Interviewer: The target is a VWFA domain-containing protein from Scleractinia: MKSCIWRAVLLSTALCFGKGTLWETQEDVYESFQKIPPLQETKENLMKYFLDRPDYPRGKRYIPYYDITFILDSSASITEANFKLSITTAKNLVTRFDPDTQFAAITFGTNAVVQFKFNSSKVAIESLGKIKYQGGKKNTLDALKKTQNMLLLNHDSGVRDGSRKRVLLVTDGPCERNLNDTTKLQRLIWAAVQIKTLGPELFVVAVGHRIARIQELLLIPSSTDVHFYRVSSMAAFKRLVDGVPTHIAYQDDYFVP

The starting minibinder is: MEEFLEEFVRILDRSGASEEEIMEGFMKLLFSLIESGGFKNIDPINRIQNAFARAMRRRRRRR

Predicted structure:
């Protein structure tokens, strides 16, 4: 009886949002997420939401600080060359945060590897430079589980209780799984929900002209509009980040004593 | 929708359900919706999931 009520509520919500405006066609919802917006629009969203650069000045009385986790796809479909671009891009992202930000990184292929735990921007840039390409399958589930268990819930990871937490997943597609069996998909959704209940915002950069089974990837981010970013290639993602002003240029205009 | 998920979580919490039991109940309902064709409308599914996560964060702060 309770499951019938929940299904009725969820189905009614889906039908309401399924009824289109003039801009929305039947069966087109996932195709709209395949479209890659202008790079400048994506850069502005990344600056505003991932980098937390608001449109208005922030007072000195309360300044948040961040613990950032990079989850970088190192599977075979990425390629070694593009993985190296993602590493360079992550180093450039580190320099776009305030100096009191801490960073950790996970890479994944067939298995996920915690490459380094939360530490300063200087240590993070050095540690990113030591990461080797893995290859193999796309085990996004293992990466999410290790993010939760080895970084966010592990007091020895350097995670700070009072920080705001953001997770950036950079990938070209959904978790590898047996499509005849929904068990791994259920575990993936579970892992994403568990991380979100801990407080972090989950961001996804989906790299490539088209993303296979994009609906499975869309279940991970904290929203499908400002936490989900489409770029045509890893090189495009690097160009986007290279165009972001450094924290010093931005902060000097907005820090009001 | 957020109010409904908050009340769902509060009722189960008062009934003594564990965090895992509340999560399992929600996940059964969510995956049932996905299997019945909910993927056609992923934005509501994503919004419901994230509203549930916010309700669970509020539960943790109360405990």
């Amino acid at each position: 009886m309770k499951s019938c009520i929940w299904r009725a509520v969820l189905l009614s919500t889906a039908l309401c949002f399924g009824k289109g405006t003039l801009w929305e066609t039947q069966e087109d919802v996932y195709e709209s997420f395949q479209k890659i917006p202008p790079l400048q629009e994506t850069k502005e969203n990344l600056m505003k939401y991932f980098l937390d650069r608001p449109d208005y000045p922030r007072g000195k009385r309360y300044i948040p600080y961040y613990d950032i986790t990079f989850i970088l796809d190192s599977s075979a479909s990425i390629t070694e060359a593009n993985f190296k671009l993602s590493i360079t891009t992550a180093k450039n992202l580190v320099t776009r945060f305030d100096p009191d930000t801490q960073f950790a990184a996970i890479t994944f292929g067939t298995n996920a590897v915690v490459q380094f735990k939360f530490n300063s921007s200087k240590v993070a840039i050095e540690s990113l430079g030591k990461i080797k390409y893995q290859g193999g399958k796309k085990n996004t589930l293992d990466a999410l589980k290790k993010t939760q268990n080895m970084l966010l819930l592990n007091h020895d990871s350097g995670v700070r209780d009072g920080s705001r937490k953001r997770v950036l997943l950079v990938t070209d597609g959904p978790c590898e799984r047996n499509l005849n069996d929904t068990t791994k998909l259920q575990r993936l959704i579970w892992a994403a929900v568990q991380i979100k209940t801990l407080g972090p915002e989950l961001f996804v950069v989906a790299v490539g002209h088209r993303i296979a089974r994009i609906q499975e990837l869309l279940l991970i981010p904290s929203s499908t509009d400002v936490h989900f970013y489409r770029v045509s290639s890893m090189a495009a993602f690097k160009r986007l980040v290279d165009g972001v002003p450094t924290h010093i240029a931005y902060q000097d205009d907005y820090f009001v004593p | 929708m957020e109010e409904f998920l908050e009340e769902f979580v509060r009722i189960l919490d008062r009934s003594g359900a564990s965090e895992e039991e509340i999560m399992e109940g929600f996940m059964k309902l969510l995956f049932s919706l996905i299997e019945s064709g909910g993927f056609k409308n992923i934005d509501p599914i994503n919004r419901i999931q994230n509203a549930f996560a916010r309700a669970m964060r509020r539960r943790r702060r109360r405990r």

All structures and outcomes here are computed predictions, not measurements.

Does the binder mutation I42V raise, lower or preserve binding?

Designer: It raises predicted binding. In helix 3, I42 rests against target Y30, L218 and L219. The shorter valine keeps both leucines and gives up Y30, which doesn't by itself explain the gain. I42V joins the baseline.

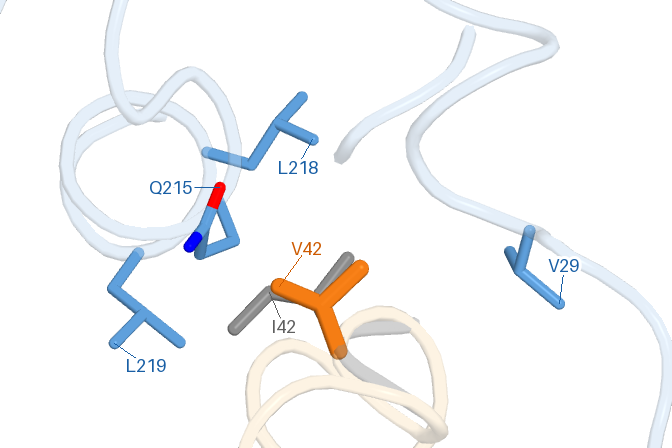
I42V near target V29, Q215, L218 and L219 (blue), with the old side chain (gray) overlaid on the pose of the new one (orange). Dashes in these pictures mark polar contacts in a single prediction; the text counts only contacts that most of the models share.

Interviewer: Is M27W+F52Y beneficial, detrimental or neutral?

Designer: Strongly detrimental in the prediction. M27 in helix 2 lies against target I189, W190 and V193, whereas tryptophan meets V193, K196 and T197. In helix 3, residue 52 trades target V193 for a graze of W6. The binder shifts, gaining contacts around target K2 and W6 but losing those of its own M23. Added bulk may be responsible, though I can't separate the mutations.

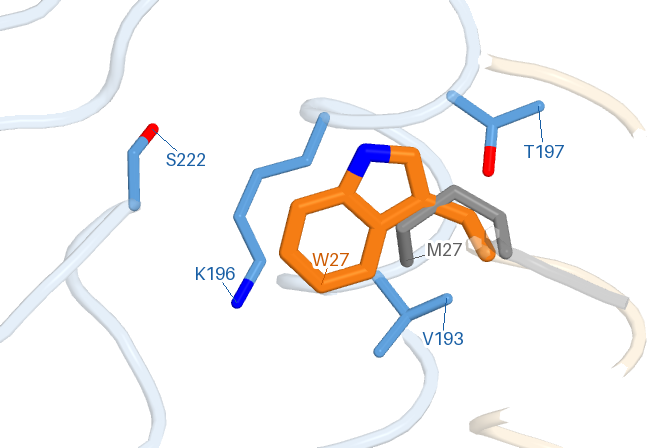
M27W near target V193, K196 and T197, with the old binder overlaid on the new pose.

Interviewer: How does S36T+N46P bind compared with the baseline?

Designer: Far more weakly, as modelled. Residue 36 in helix 2 loses a faint contact with target W23. N46 in helix 3 hydrogen-bonds to the backbone of target L218 and P221, while proline, which has no donor, just leans on L218 and T224. Losing those bonds could matter, but neither mutation is isolated.

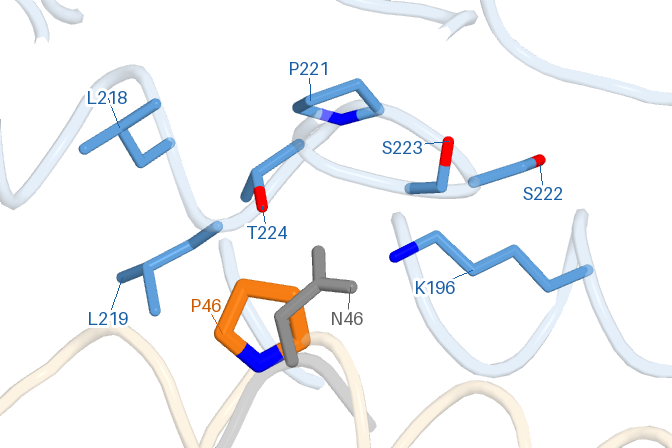
N46P beside target L218, P221 and T224.

Interviewer: What does M23Y do to binding?

Designer: It lowers predicted binding sharply. M23 in helix 2 nestles among target W190, V193 and Q194. A rigid ring may fit there less well than flexible methionine, but this candidate can't be placed reliably, so its contacts are unknown.

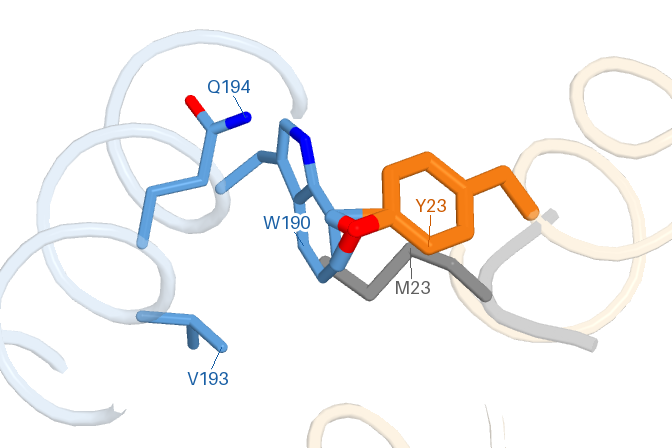
M23Y with target W190, V193 and Q194.

Interviewer: Which label fits M56R?

Designer: Detrimental, by a large computed margin. M56 in helix 3 sits against target T197. Arginine brings a charge to what is probably a nonpolar contact, though there is no trustworthy pose to confirm that reading.

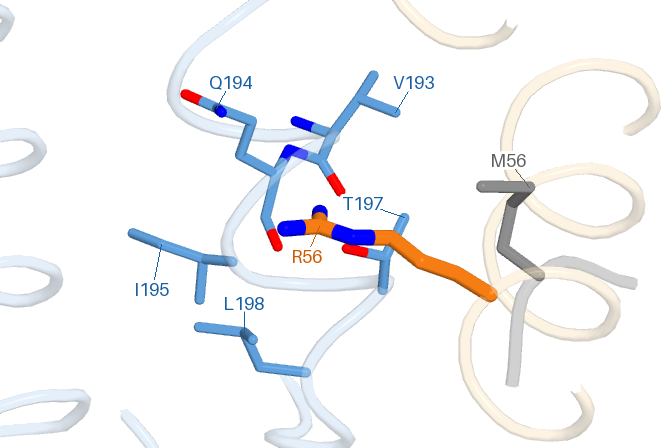
M56R laid onto the earlier design's pose, near target V193, T197 and L198.

Interviewer: How does G25S+P44E compare with the baseline?

Designer: It is predicted to bind more tightly. Residue 25 in helix 2 has no lasting target contact either way, and residue 44 in helix 3 loses a light touch on target L22. The binder shifts, bringing F26 onto target V193 and V42 onto T224, while its N50 lets go of target K196. Replacing glycine and proline may steady the helices, but neither mutation can take sole credit. Both carry forward.

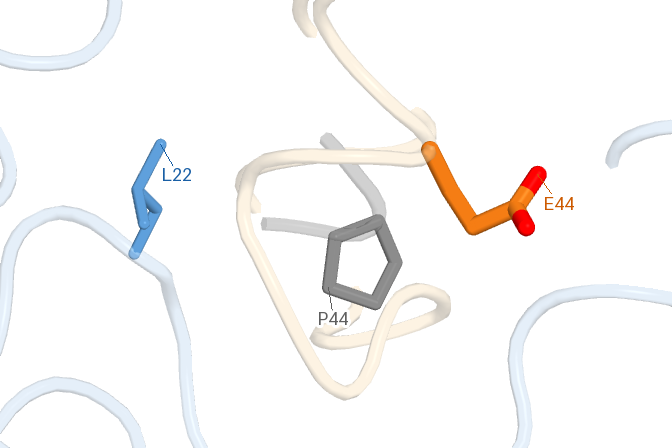
P44E beside target L22.

Interviewer: Does M23F+I34K raise binding, lower it or preserve it?

Designer: It greatly lowers modelled binding. Phenylalanine keeps methionine's partners and adds target T197, but lysine in helix 2 loses the hold I34 has on target L22 and W23. The pose moves, and binder M27 leaves target V193. Either the ring's bulk or the lost hydrophobic contact could be the cause.

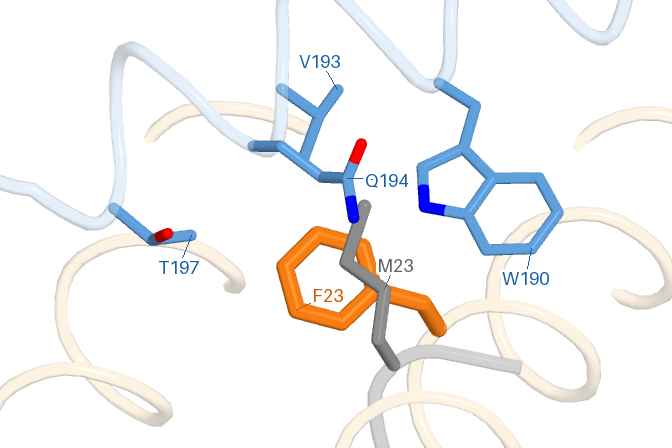
M23F among target W190, V193, Q194 and T197.

Interviewer: How would you label K40L+N46P?

Designer: Roughly neutral in the prediction, so the baseline stays. Binder loop residue 40 goes from brushing target V29 to brushing L22 and Q26. Proline again gives up the backbone bonds and meets target T224, while the binder resettles with N41 and V42 against target V29. So N46 appears dispensable in at least this setting.

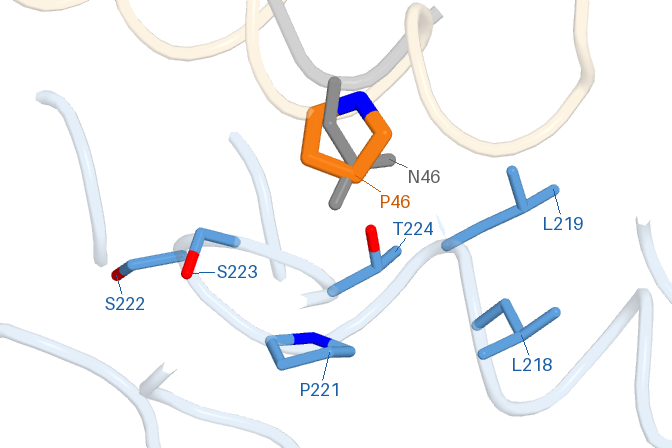
N46P near target L218, P221 and T224.

Interviewer: How does M23Y bind on the current baseline?

Designer: Much more weakly, by prediction. Tyrosine retains target W190, V193 and Q194 and even hydrogen-bonds to T197, while binder N46 loses its bond to target P221. Those contacts hardly explain so large a drop; an extra hydrogen bond doesn't guarantee a better design.

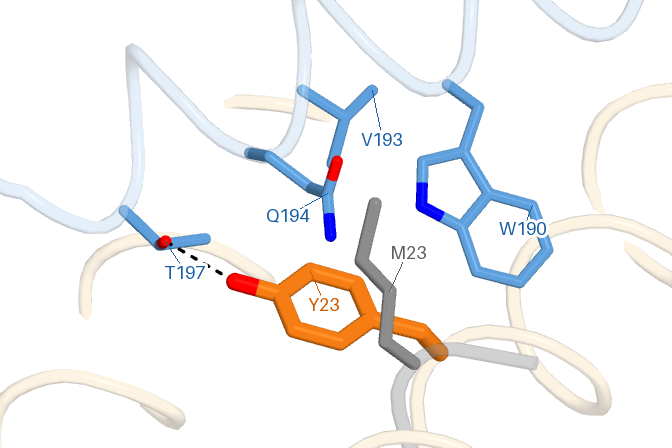
M23Y among target W190, V193, Q194 and T197.

Interviewer: What is the effect of Q49I?

Designer: It raises expected binding. Q49 in helix 3 touches target V193 and hydrogen-bonds to K196. Isoleucine keeps only V193, and binder N46 loses its bond to target P221 here too. I infer that a nonpolar neighbor suits that valine well enough to outweigh the lost bonds. Q49I enters the baseline.

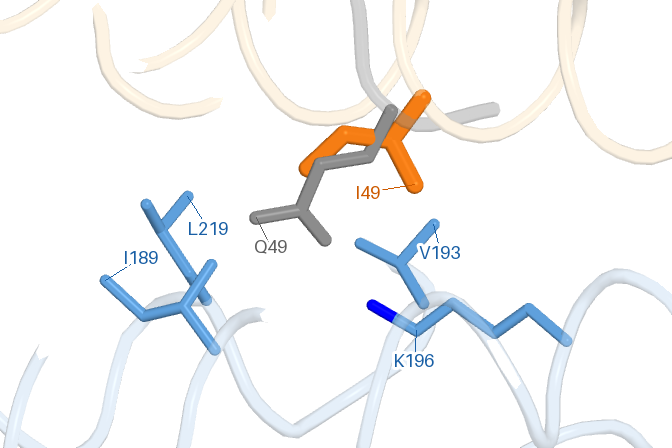
Q49I with target I189, V193, K196 and L219.

Interviewer: Is S15L beneficial, detrimental or neutral?

Designer: Neutral, as computed, and it isn't kept. S15 in helix 1 hydrogen-bonds to target K2, whereas leucine finds no regular partner. That bond seems to contribute little.

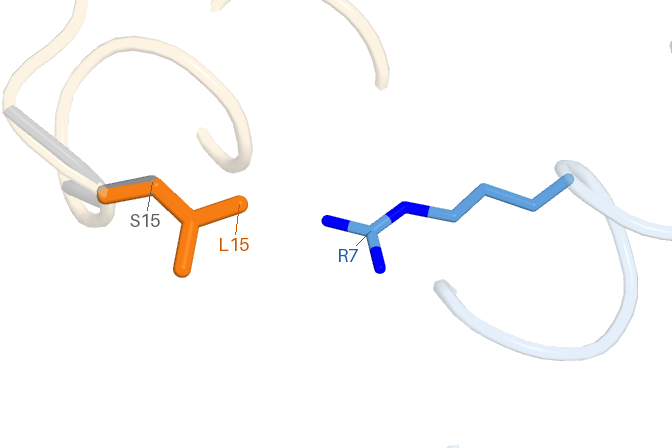
S15L near target R7, with the old binder overlaid on the new pose.

Interviewer: How does M56R compare with this baseline?

Designer: Its predicted binding is far weaker. Arginine only skims target T197, where methionine sits snugly. The binder shifts, and its R60 also stops resting on T197. This supports the idea that position 56 needs an uncharged, hydrophobic side chain.

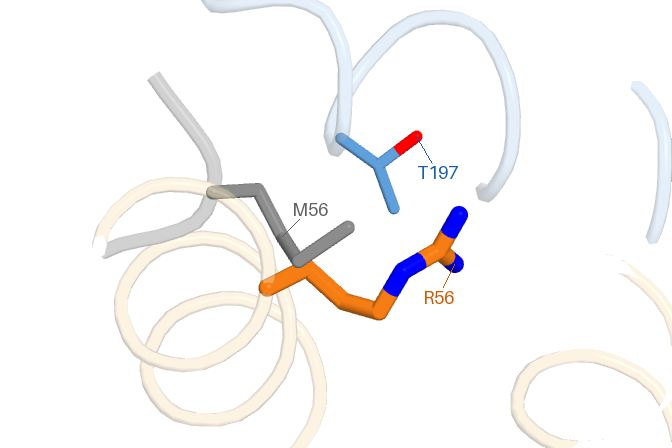
M56R beside target T197.

Interviewer: What does L29A do to binding?

Designer: It preserves modelled binding. L29 in helix 2 makes marginal contact with target L10, and alanine, though smaller, settles against it. The longer side chain looks unnecessary, but the baseline is unchanged.

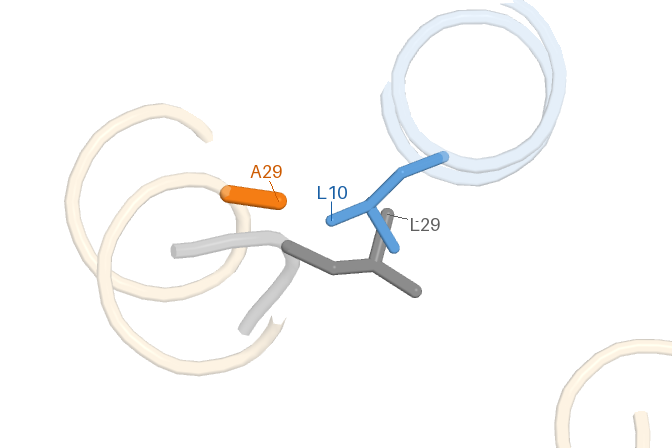
L29A beside target L10.

Interviewer: Which label goes to M23Y+M56R?

Designer: Heavily detrimental, the prediction says. It replaces the methionines facing target W190, V193, Q194 and T197, and no dependable pose emerges. That agrees with how each mutation fares alone.

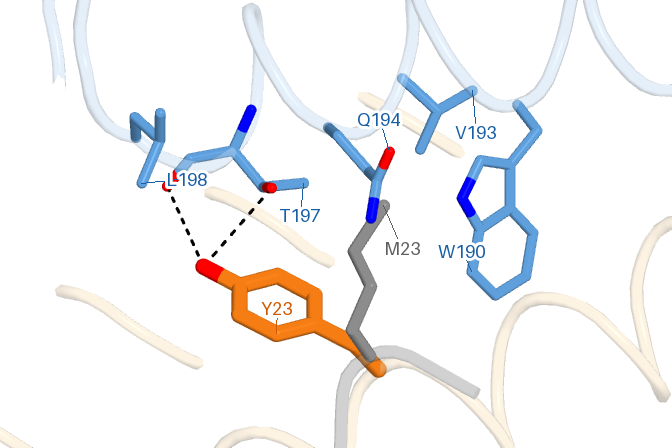
M23Y near target W190, V193, Q194 and T197.

Interviewer: And how does M23Y alone bind, now that Q49I is present?

Designer: More weakly than the baseline, as modelled, though the penalty is smaller than before. Tyrosine keeps target W190, V193 and Q194 and adds a hydrogen bond to the W190 backbone. Again the contacts don't account for the loss; methionine may simply match the surface better.

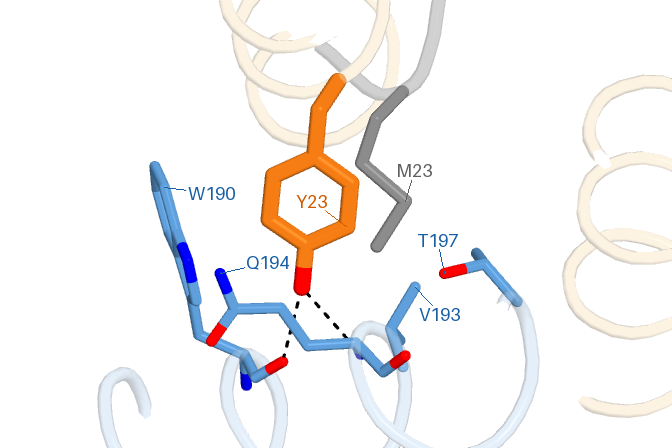
M23Y with target W190, V193, Q194 and T197.

Interviewer: Does F31Q raise, lower or preserve binding?

Designer: It lowers predicted binding. F31 in helix 2 spans target W23, Q186 and I189, while glutamine scarcely reaches Q186. The pose shifts, and binder M27 loses target V193. This largely hydrophobic patch probably prefers a ring to a polar amide.

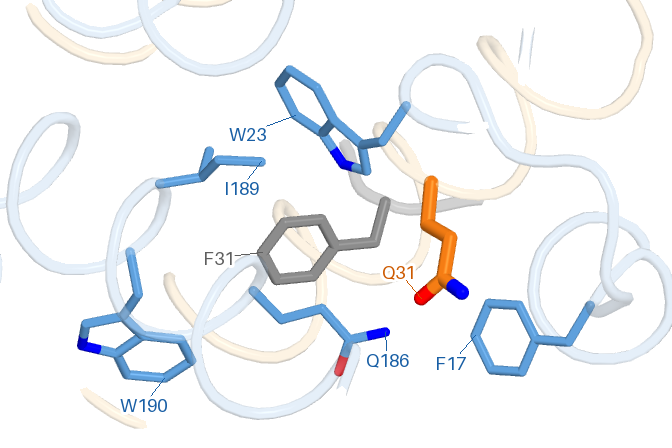
F31Q among target W23, Q186 and I189.

Interviewer: How would you label S36E?

Designer: Neutral in the computation. Serine lightly touches target F17 and G18, and glutamate forms a salt bridge with target R7. The cost of pulling water off those charges may cancel the benefit. This candidate isn't carried forward.

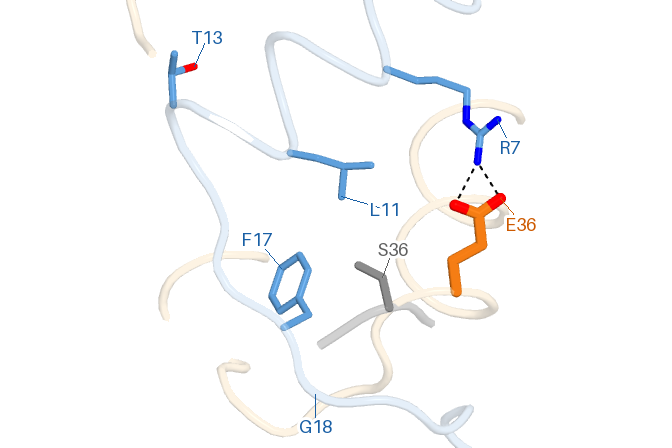
S36E near target R7, F17 and G18.

Interviewer: Which design is best overall?

Designer: The one carrying G25S+I42V+P44E+Q49I: MEEFLEEFVRILDRSGASEEEIMESFMKLLFSLIESGGFKNVDEINRIINAFARAMRRRRRRR

It is predicted to bind far better than the starting design, with a confidently modelled interface.

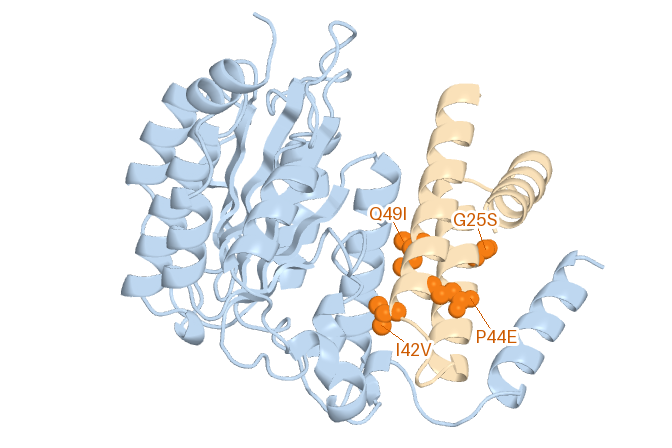
The final complex, with the target pale blue, the binder pale orange and the side chains from G25S, I42V, P44E and Q49I as orange spheres.

Interviewer: What does this target want from a binder?

Designer: The predictions favor a hydrophobic face on helices 2 and 3, covering the target helix from Q186 to T197. That means flexible methionines at binder positions 23 and 56, phenylalanine at 31 and isoleucine at 49. M27, I34 and F52 also line the interface, though their mutations appear only in pairs.

Nearby, they favor valine at 42 against target L218, and S25 with E44, perhaps acting through the binder's shape. Binder N46, N50, R57 and R60 hydrogen-bond to the target backbone, although losing N46 isn't always costly. Positions 15, 29 and 36 tolerate leucine, alanine and glutamate, respectively.

They argue against tyrosine at 23, arginine at 56 and glutamine at 31, and less directly against phenylalanine at 23, lysine at 34 or extra bulk at 27 and 52. Well-fitting nonpolar side chains appear to count for more here than added hydrogen bonds or salt bridges.